Target, a DUF306 domain-containing protein from Alphaproteobacteria: MRAALLLLALGTAAQAGPYPYDGLYRPDADWAEGWDCQSVGIDGGALAVRGGQFFGVENTCTLSNPTQIRDMDATLYDATCTGEGMTSTERLMLMRLPDGLAVIRDGSVAQLRRCD

Starting binder, a 125-residue nanobody (VHH): EVQLVESGGGVVQPGGSLRLSCAASGFTISNYAMYWYRQAAGIERELIASIWSDGRTRYVDSVKGRFTISRDNSENTMYLQMNSLRAEDTGLYYCAKLRSGLMSLKSGPDDRRYWGQGTLVTVSS

A model of the two together, with the target as the first chain:
Amino acid sequence: MRAALLLLALGTAAQAGPYPYDGLYRPDADWAEGWDCQSVGIDGGALAVRGGQFFGVENTCTLSNPTQIRDMDATLYDATCTGEGMTSTERLMLMRLPDGLAVIRDGSVAQLRRCD
Amino acid sequence: EVQLVESGGGVVQPGGSLRLSCAASGFTISNYAMYWYRQAAGIERELIASIWSDGRTRYVDSVKGRFTISRDNSENTMYLQMNSLRAEDTGLYYCAKLRSGLMSLKSGPDDRRYWGQGTLVTVSS
Repeated sequence: MRAALLLLALGTAAQAGPYPYDGLYRPDADWAEGWDCQSVGIDGGALAVRGGQFFGVENTCTLSNPTQIRDMDATLYDATCTGEGMTSTERLMLMRLPDGLAVIRDGSVAQLRRCD
Repeated sequence: EVQLVESGGGVVQPGGSLRLSCAASGFTISNYAMYWYRQAAGIERELIASIWSDGRTRYVDSVKGRFTISRDNSENTMYLQMNSLRAEDTGLYYCAKLRSGLMSLKSGPDDRRYWGQGTLVTVSS
């Protein structure tokens, strides 16, 4: 029988490349209880990673120049962020957690929980 | 520029009522979550009430049923109606809004929020 061999190959494409953190997230902290996990980019809604971008509260960062961290599920990026009429650039590392994502910056770490 | 100005604090007896105001400028409050915190002498600020952009509200157990958060979008102002006040409600009351972008992910609440200067509530006989 012929059909079963082709479906397994599709799973590997979702993990390809230096941008493997796509998803919806919320801060993994008590102060963020009650977030809806639907309204991307607003306080009380959701954070997102998609298409090489990090969607924060009222702010979007384009992630570029990826450096994958050897033997860790973490990638360091240049982040160019725009919002509130301002543009800034900084270094930002994303690291996969069992149920979410760590957002690591110079002097700061935030833990996010996956919405799904 | 985001600015938050609290008012309406004062001295009241136990069982009394006060209504606090938080006048906002630099943003439209109906589009964002807004927060009330209080700080008693010698302790860290405590989140007591939240109102989200969709109108959902949340209260800590110590104020549930006594305090009501609300907003008037035409005046860009948030309110805290405080009823049945107790001595332990004494403190400096702040309104707050989360900062945007990666600043919203800072580890400390003082770093990730805009704050007003606070308004003092004293509950004493």

The site on the target combined a largely hydrophobic strand surface (F54, C61, C81, L92 and V103, bordered by E90 and R105) with loops bearing W31, G34, V57 and the acidic D43, E58 and E84. The binder's CDR1 and CDR2 faced the loops, while CDR3 spanned both regions. Residues were numbered sequentially along each chain, not by an antibody scheme. All structures and effects on binding were computed with a model rather than measured. Each candidate was made from the baseline, the best design up to that point, and only improvements were carried forward.

When edited by R99I, the binder was predicted to bind the target less strongly. In CDR3, R99 had only grazed target V57, and the isoleucine variant could not be placed reliably, so the contacts did not explain the loss.

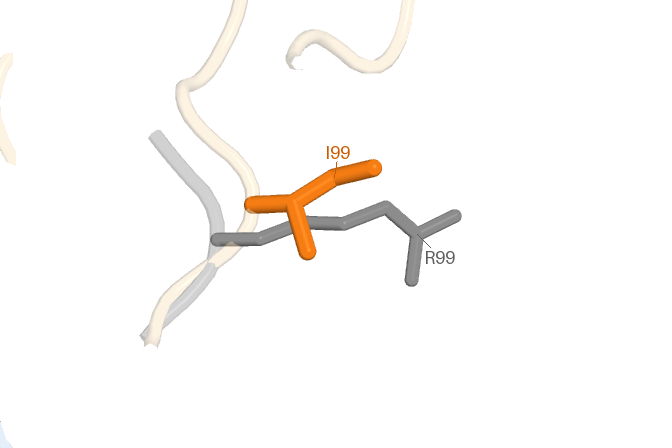
R99I, with no target residue near enough to draw; close-ups show the old side chain in gray, the new one in orange and target residues in blue. These views use one predicted model apiece and draw its polar contacts as dashes; the discussion ignores those that don't recur across predictions.

The L102R replacement was computed to reduce affinity. L102 in CDR3 had rested against target F54, C61, E90, L92 and R105, with its backbone hydrogen-bonded to R105. The variant's binding mode was uncertain, but a long, positive side chain probably fitted poorly into this mostly nonpolar pocket.

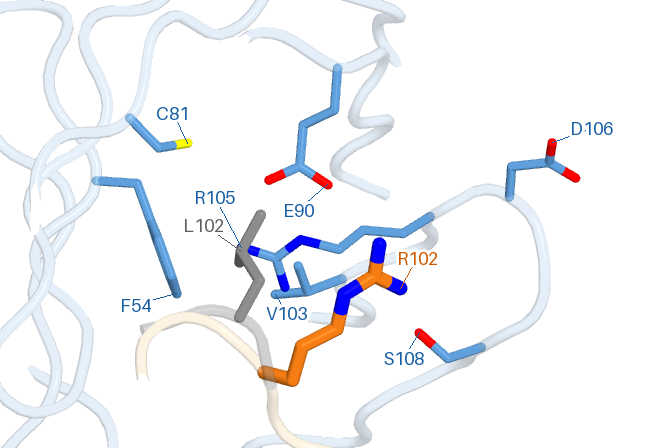
L102R, with target residues including F54, E90, V103 and R105.

Introducing R58G gave looser predicted binding. This CDR2 arginine had made only marginal contact with target E33, and no dependable complex emerged with glycine. Lost charge attraction or a more flexible backbone may have contributed.

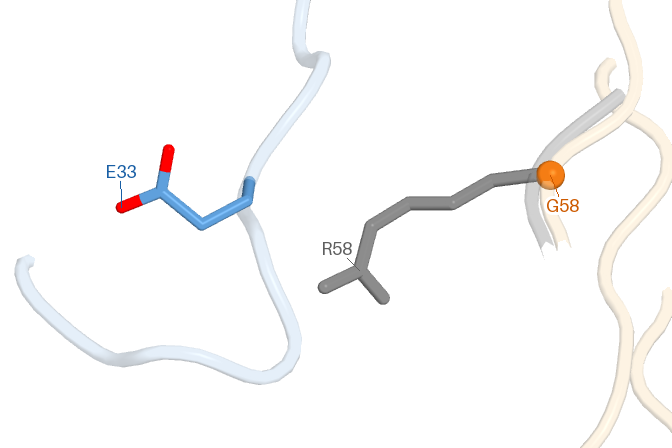
R58G overlaid on the baseline pose, with target E33.

K106A made the modelled binder hold the target more tightly, and this candidate became the baseline. K106 in CDR3 had placed a positive charge close to target R105, whereas alanine merely brushed target S108. The gain therefore seemed to come from relieving repulsion.

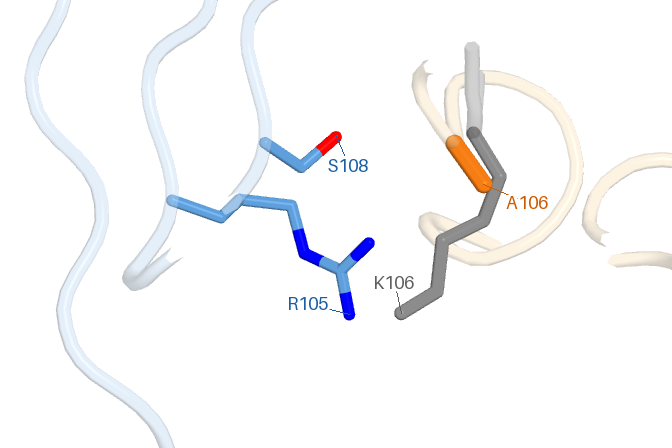
K106A, with target R105 and S108.

With L102M, the binder was expected to bind far less strongly. In the baseline, L102 filled the pocket lined by target F54, C61, C81 and L92; with methionine, the arrangement was unresolved. Because methionine is also nonpolar, the result suggested that leucine's branched shape mattered as well as its hydrophobicity.

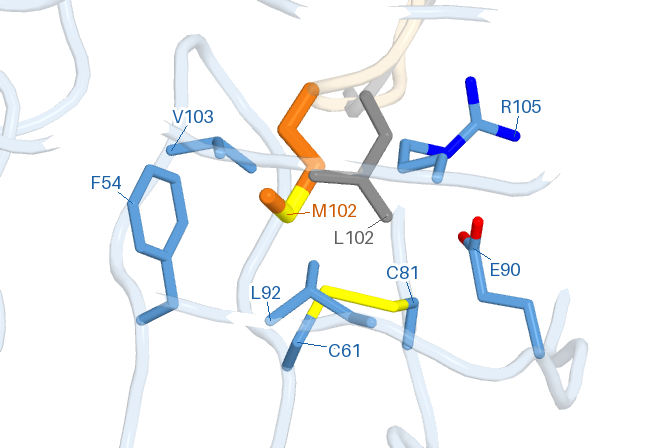
L102M, with target residues including F54, C61, C81 and L92.

The R112M variant showed a large reduction in computed affinity. R112 in CDR3 had lain against target W31, and the methionine variant had no well-defined position on the target. An arginine can attract an indole ring through a cation–π interaction, which methionine would plausibly have forfeited.

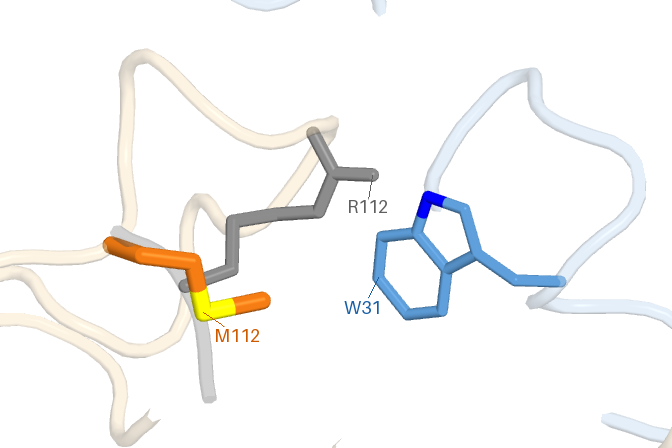
R112M, with target W31.

Introducing Y32T/S100N led to looser binding in the model. Y32 in CDR1 had packed against target E58, and S100 in CDR3 had hydrogen-bonded to target E84. The new contacts could not be established, and the loss could not be assigned to either replacement alone.

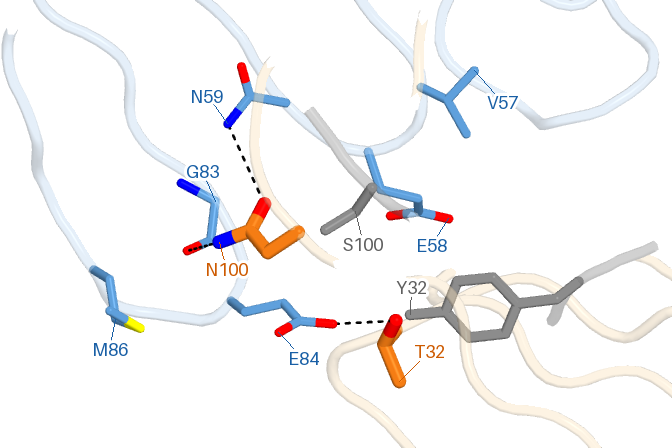
Y32T/S100N, with target residues including V57, E58, N59 and E84.

A106S left the binder predicted to hold the target about as well as before, and alanine was retained. Alanine had lightly touched target S108, while serine skimmed both S108 and target R105. Either small, uncharged residue apparently sufficed, consistent with the earlier gain having come from removing the lysine.

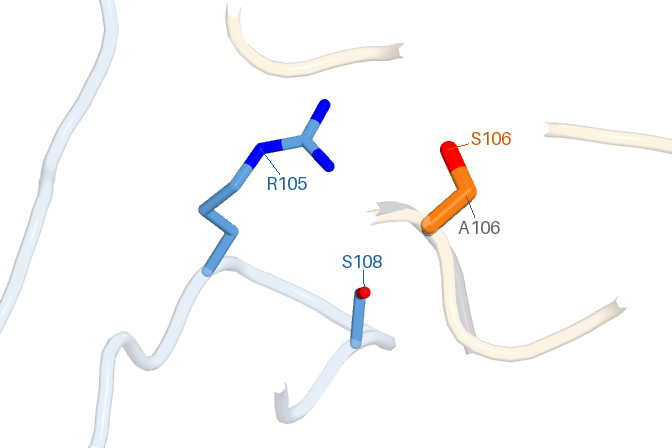
A106S, with target R105 and S108.

When edited by G101T, the binder was predicted to bind much less strongly. G101 in CDR3 had formed a main-chain hydrogen bond with the backbone of target V57. No trustworthy geometry was obtained for threonine, whose branched side chain may have obstructed this close approach or disfavored the loop's conformation.

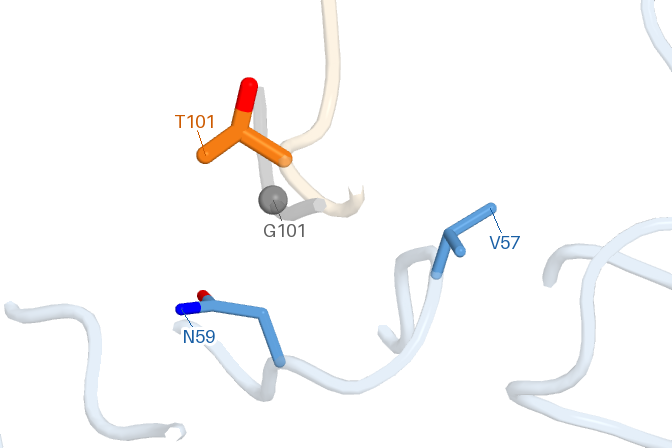
G101T overlaid on the baseline pose, with target V57 and N59.

The L102E replacement sharply reduced modelled affinity. Leucine's packing against target F54, C61, C81 and L92 gave way to an uncertain arrangement. Burying a carboxylate among these residues, near target E90, would probably have been costly even with target R105 close by.

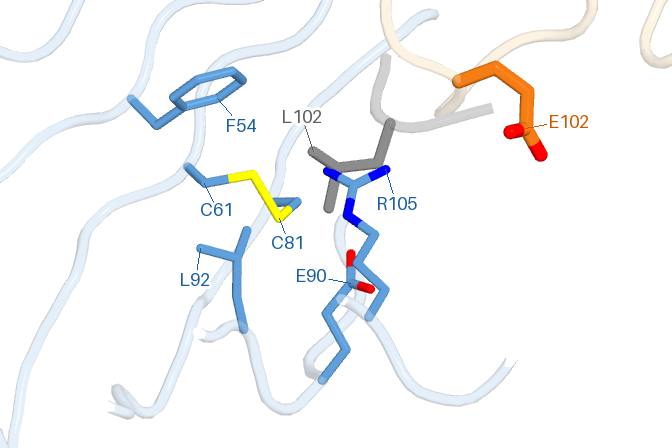
L102E, with target F54, C61, C81, E90, L92 and R105.

Introducing W52Q produced far looser predicted binding. W52 in CDR2 had lain over target G34 and G44, and the glutamine variant could not be positioned with confidence. Glycines leave the backbone accessible to a flat ring, which a flexible polar side chain probably could not replace.

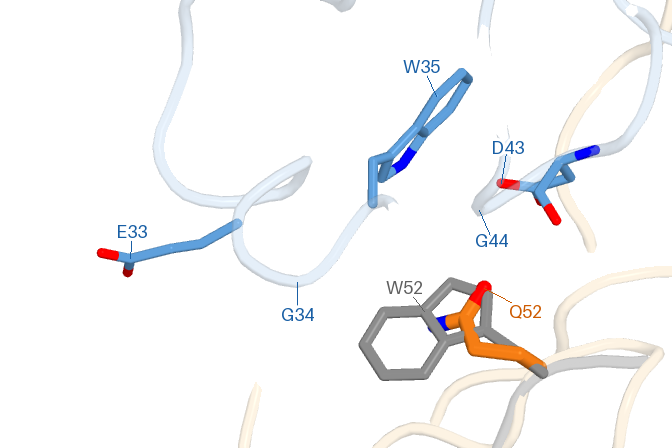
W52Q overlaid on the baseline pose, with target E33, G34, W35, D43 and G44.

R113F made the binder hold the target far more tightly in the model, and it joined K106A in the baseline. R113 in CDR3 had scarcely reached target W31, whereas phenylalanine packed against it, as did the binder's framework residue L47 in the new complex. Binder D54 also no longer lay close to the like-charged target D36. Better nonpolar enclosure of the target tryptophan was a likely source of the gain.

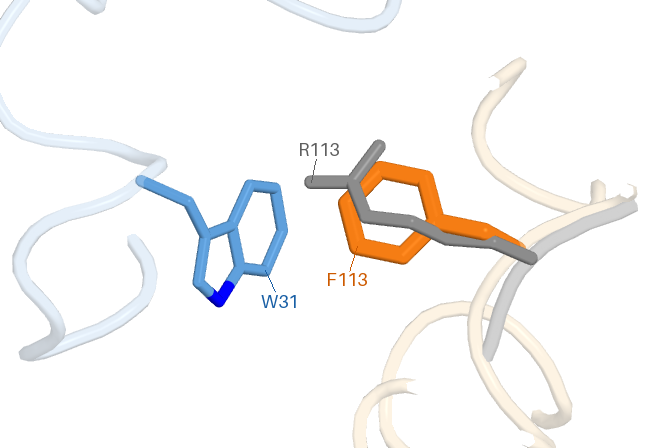
R113F, with target W31.

With A33S/G101I, the binder was expected to bind far less strongly. A33 in CDR1 had contacted target D43, and G101 had made the backbone hydrogen bond to target V57; the variant's contacts were indeterminate. The result resembled that of G101T, again suggesting little tolerance for a side chain at position 101, although A33S may also have contributed.

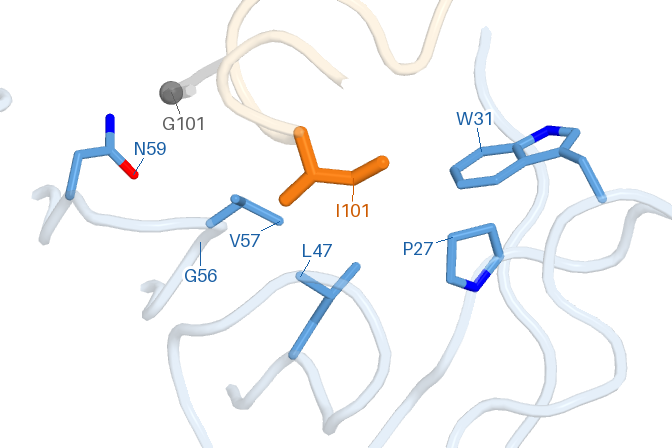
G101I overlaid on the baseline pose, with target residues including W31, G56, V57 and N59.

The W52K/L98K variant had a much lower computed affinity. W52 had covered target G34 and G44, and L98 in CDR3 had packed against target W31 and D43. No reliable complex was obtained, and the two effects could not be separated. Added positive charge near the acidic loops apparently did not compensate for replacing the ring and the leucine.

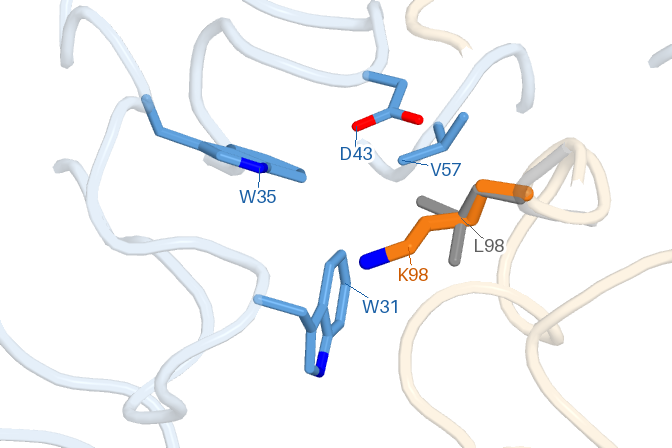
L98K overlaid on the baseline pose, with target W31, W35, D43 and V57.

Introducing L98N gave much looser binding in the model. Asparagine kept the contact with target D43 and added a hydrogen bond to it, but lost leucine's packing against target W31. Elsewhere, binder S107 lost its hydrogen bond to the backbone of target V109, and binder D54 again approached target D36. Nonpolar contact with the tryptophan seemed to be worth more here than an extra polar bond.

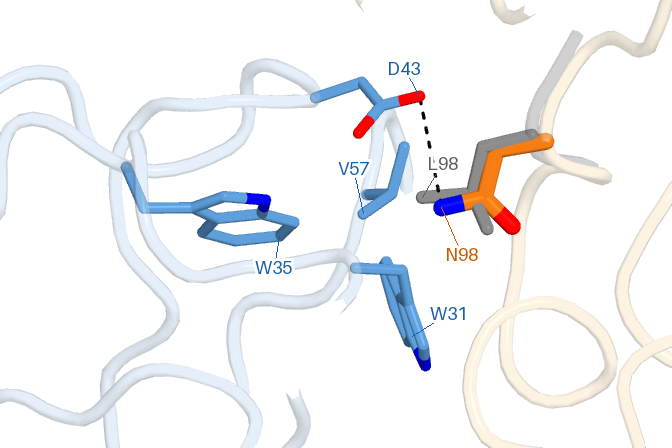
L98N, with target W31, W35, D43 and V57.

M103R left the binder's predicted hold on the target essentially unchanged, and methionine was kept. Both side chains at this CDR3 position made only glancing contact with target R105, which may explain why a positive charge was tolerated.

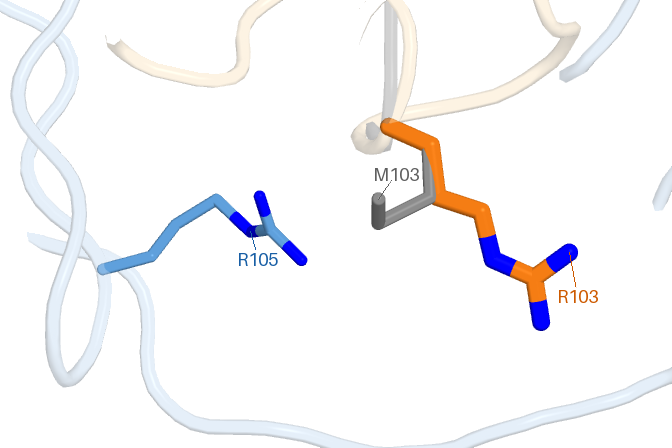
M103R, with target R105.

When edited by A33I/W52F, the binder was predicted to bind far more strongly, and both replacements entered the baseline. Where A33 had packed only against target D43, isoleucine reached both D43 and G44, and its backbone hydrogen-bonded to D43. F52 kept the contact with target G34 but gave up G44, suggesting that the larger residue at position 33 complemented the smaller ring. Nearby, binder Y35 exchanged its hydrogen bond to target D43 for one to the backbone of target W31, while binder Y32 and L47 gained contacts with target D43 and D30, respectively. Neither replacement was tested alone, so the gain belonged to the pair.

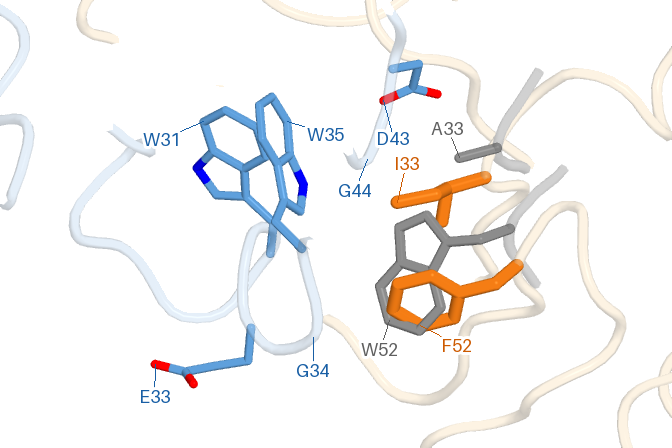
A33I/W52F, with target W31, E33, G34, W35, D43 and G44.

The best design overall carried A33I/W52F/K106A/R113F. Its interface was modelled with confidence, and its predicted binding was far stronger than that of the starting nanobody.

Final binder: EVQLVESGGGVVQPGGSLRLSCAASGFTISNYIMYWYRQAAGIERELIASIFSDGRTRYVDSVKGRFTISRDNSENTMYLQMNSLRAEDTGLYYCAKLRSGLMSLASGPDDRFYWGQGTLVTVSS

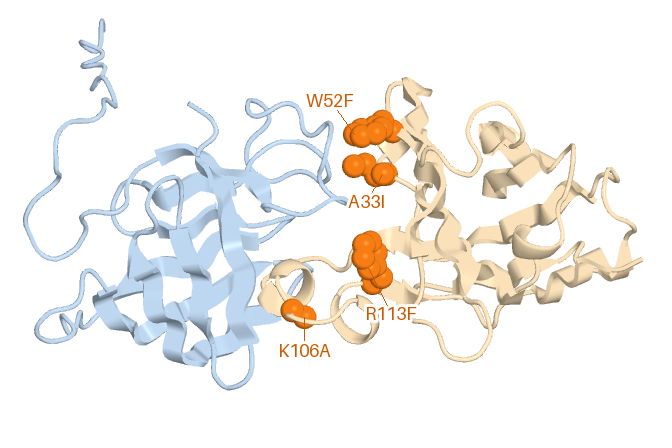
The whole final complex, with the target in pale blue, the binder in pale orange and the side chains changed by A33I/W52F/K106A/R113F as orange spheres.

Taken together, the predictions favored a binder that covered two hydrophobic features of the target. The strand pocket around target F54 was best served by leucine at binder position 102, with binder L105 packed nearby and glycine at 101 bonding to the backbone of target V57. Target W31 was best surrounded by the binder's leucine at 98, arginine at 112 and phenylalanine at 113, supported by framework L47. Over target G34, D43 and G44, the preferred combination was isoleucine at binder position 33 with phenylalanine at 52. The predictions also favored retaining binder R58, R99 and the Y32 and S100 pair, which hydrogen-bonded to target E58 and E84 in the final model.

Binder position 106 did best with a small, uncharged residue, whereas 103 accepted either methionine or arginine. The predictions disfavored a lysine at 106 beside target R105, a branched side chain at 101, charged residues or methionine at 102, and polar replacements for the packing residues at 52 and 98, even where a new hydrogen bond formed.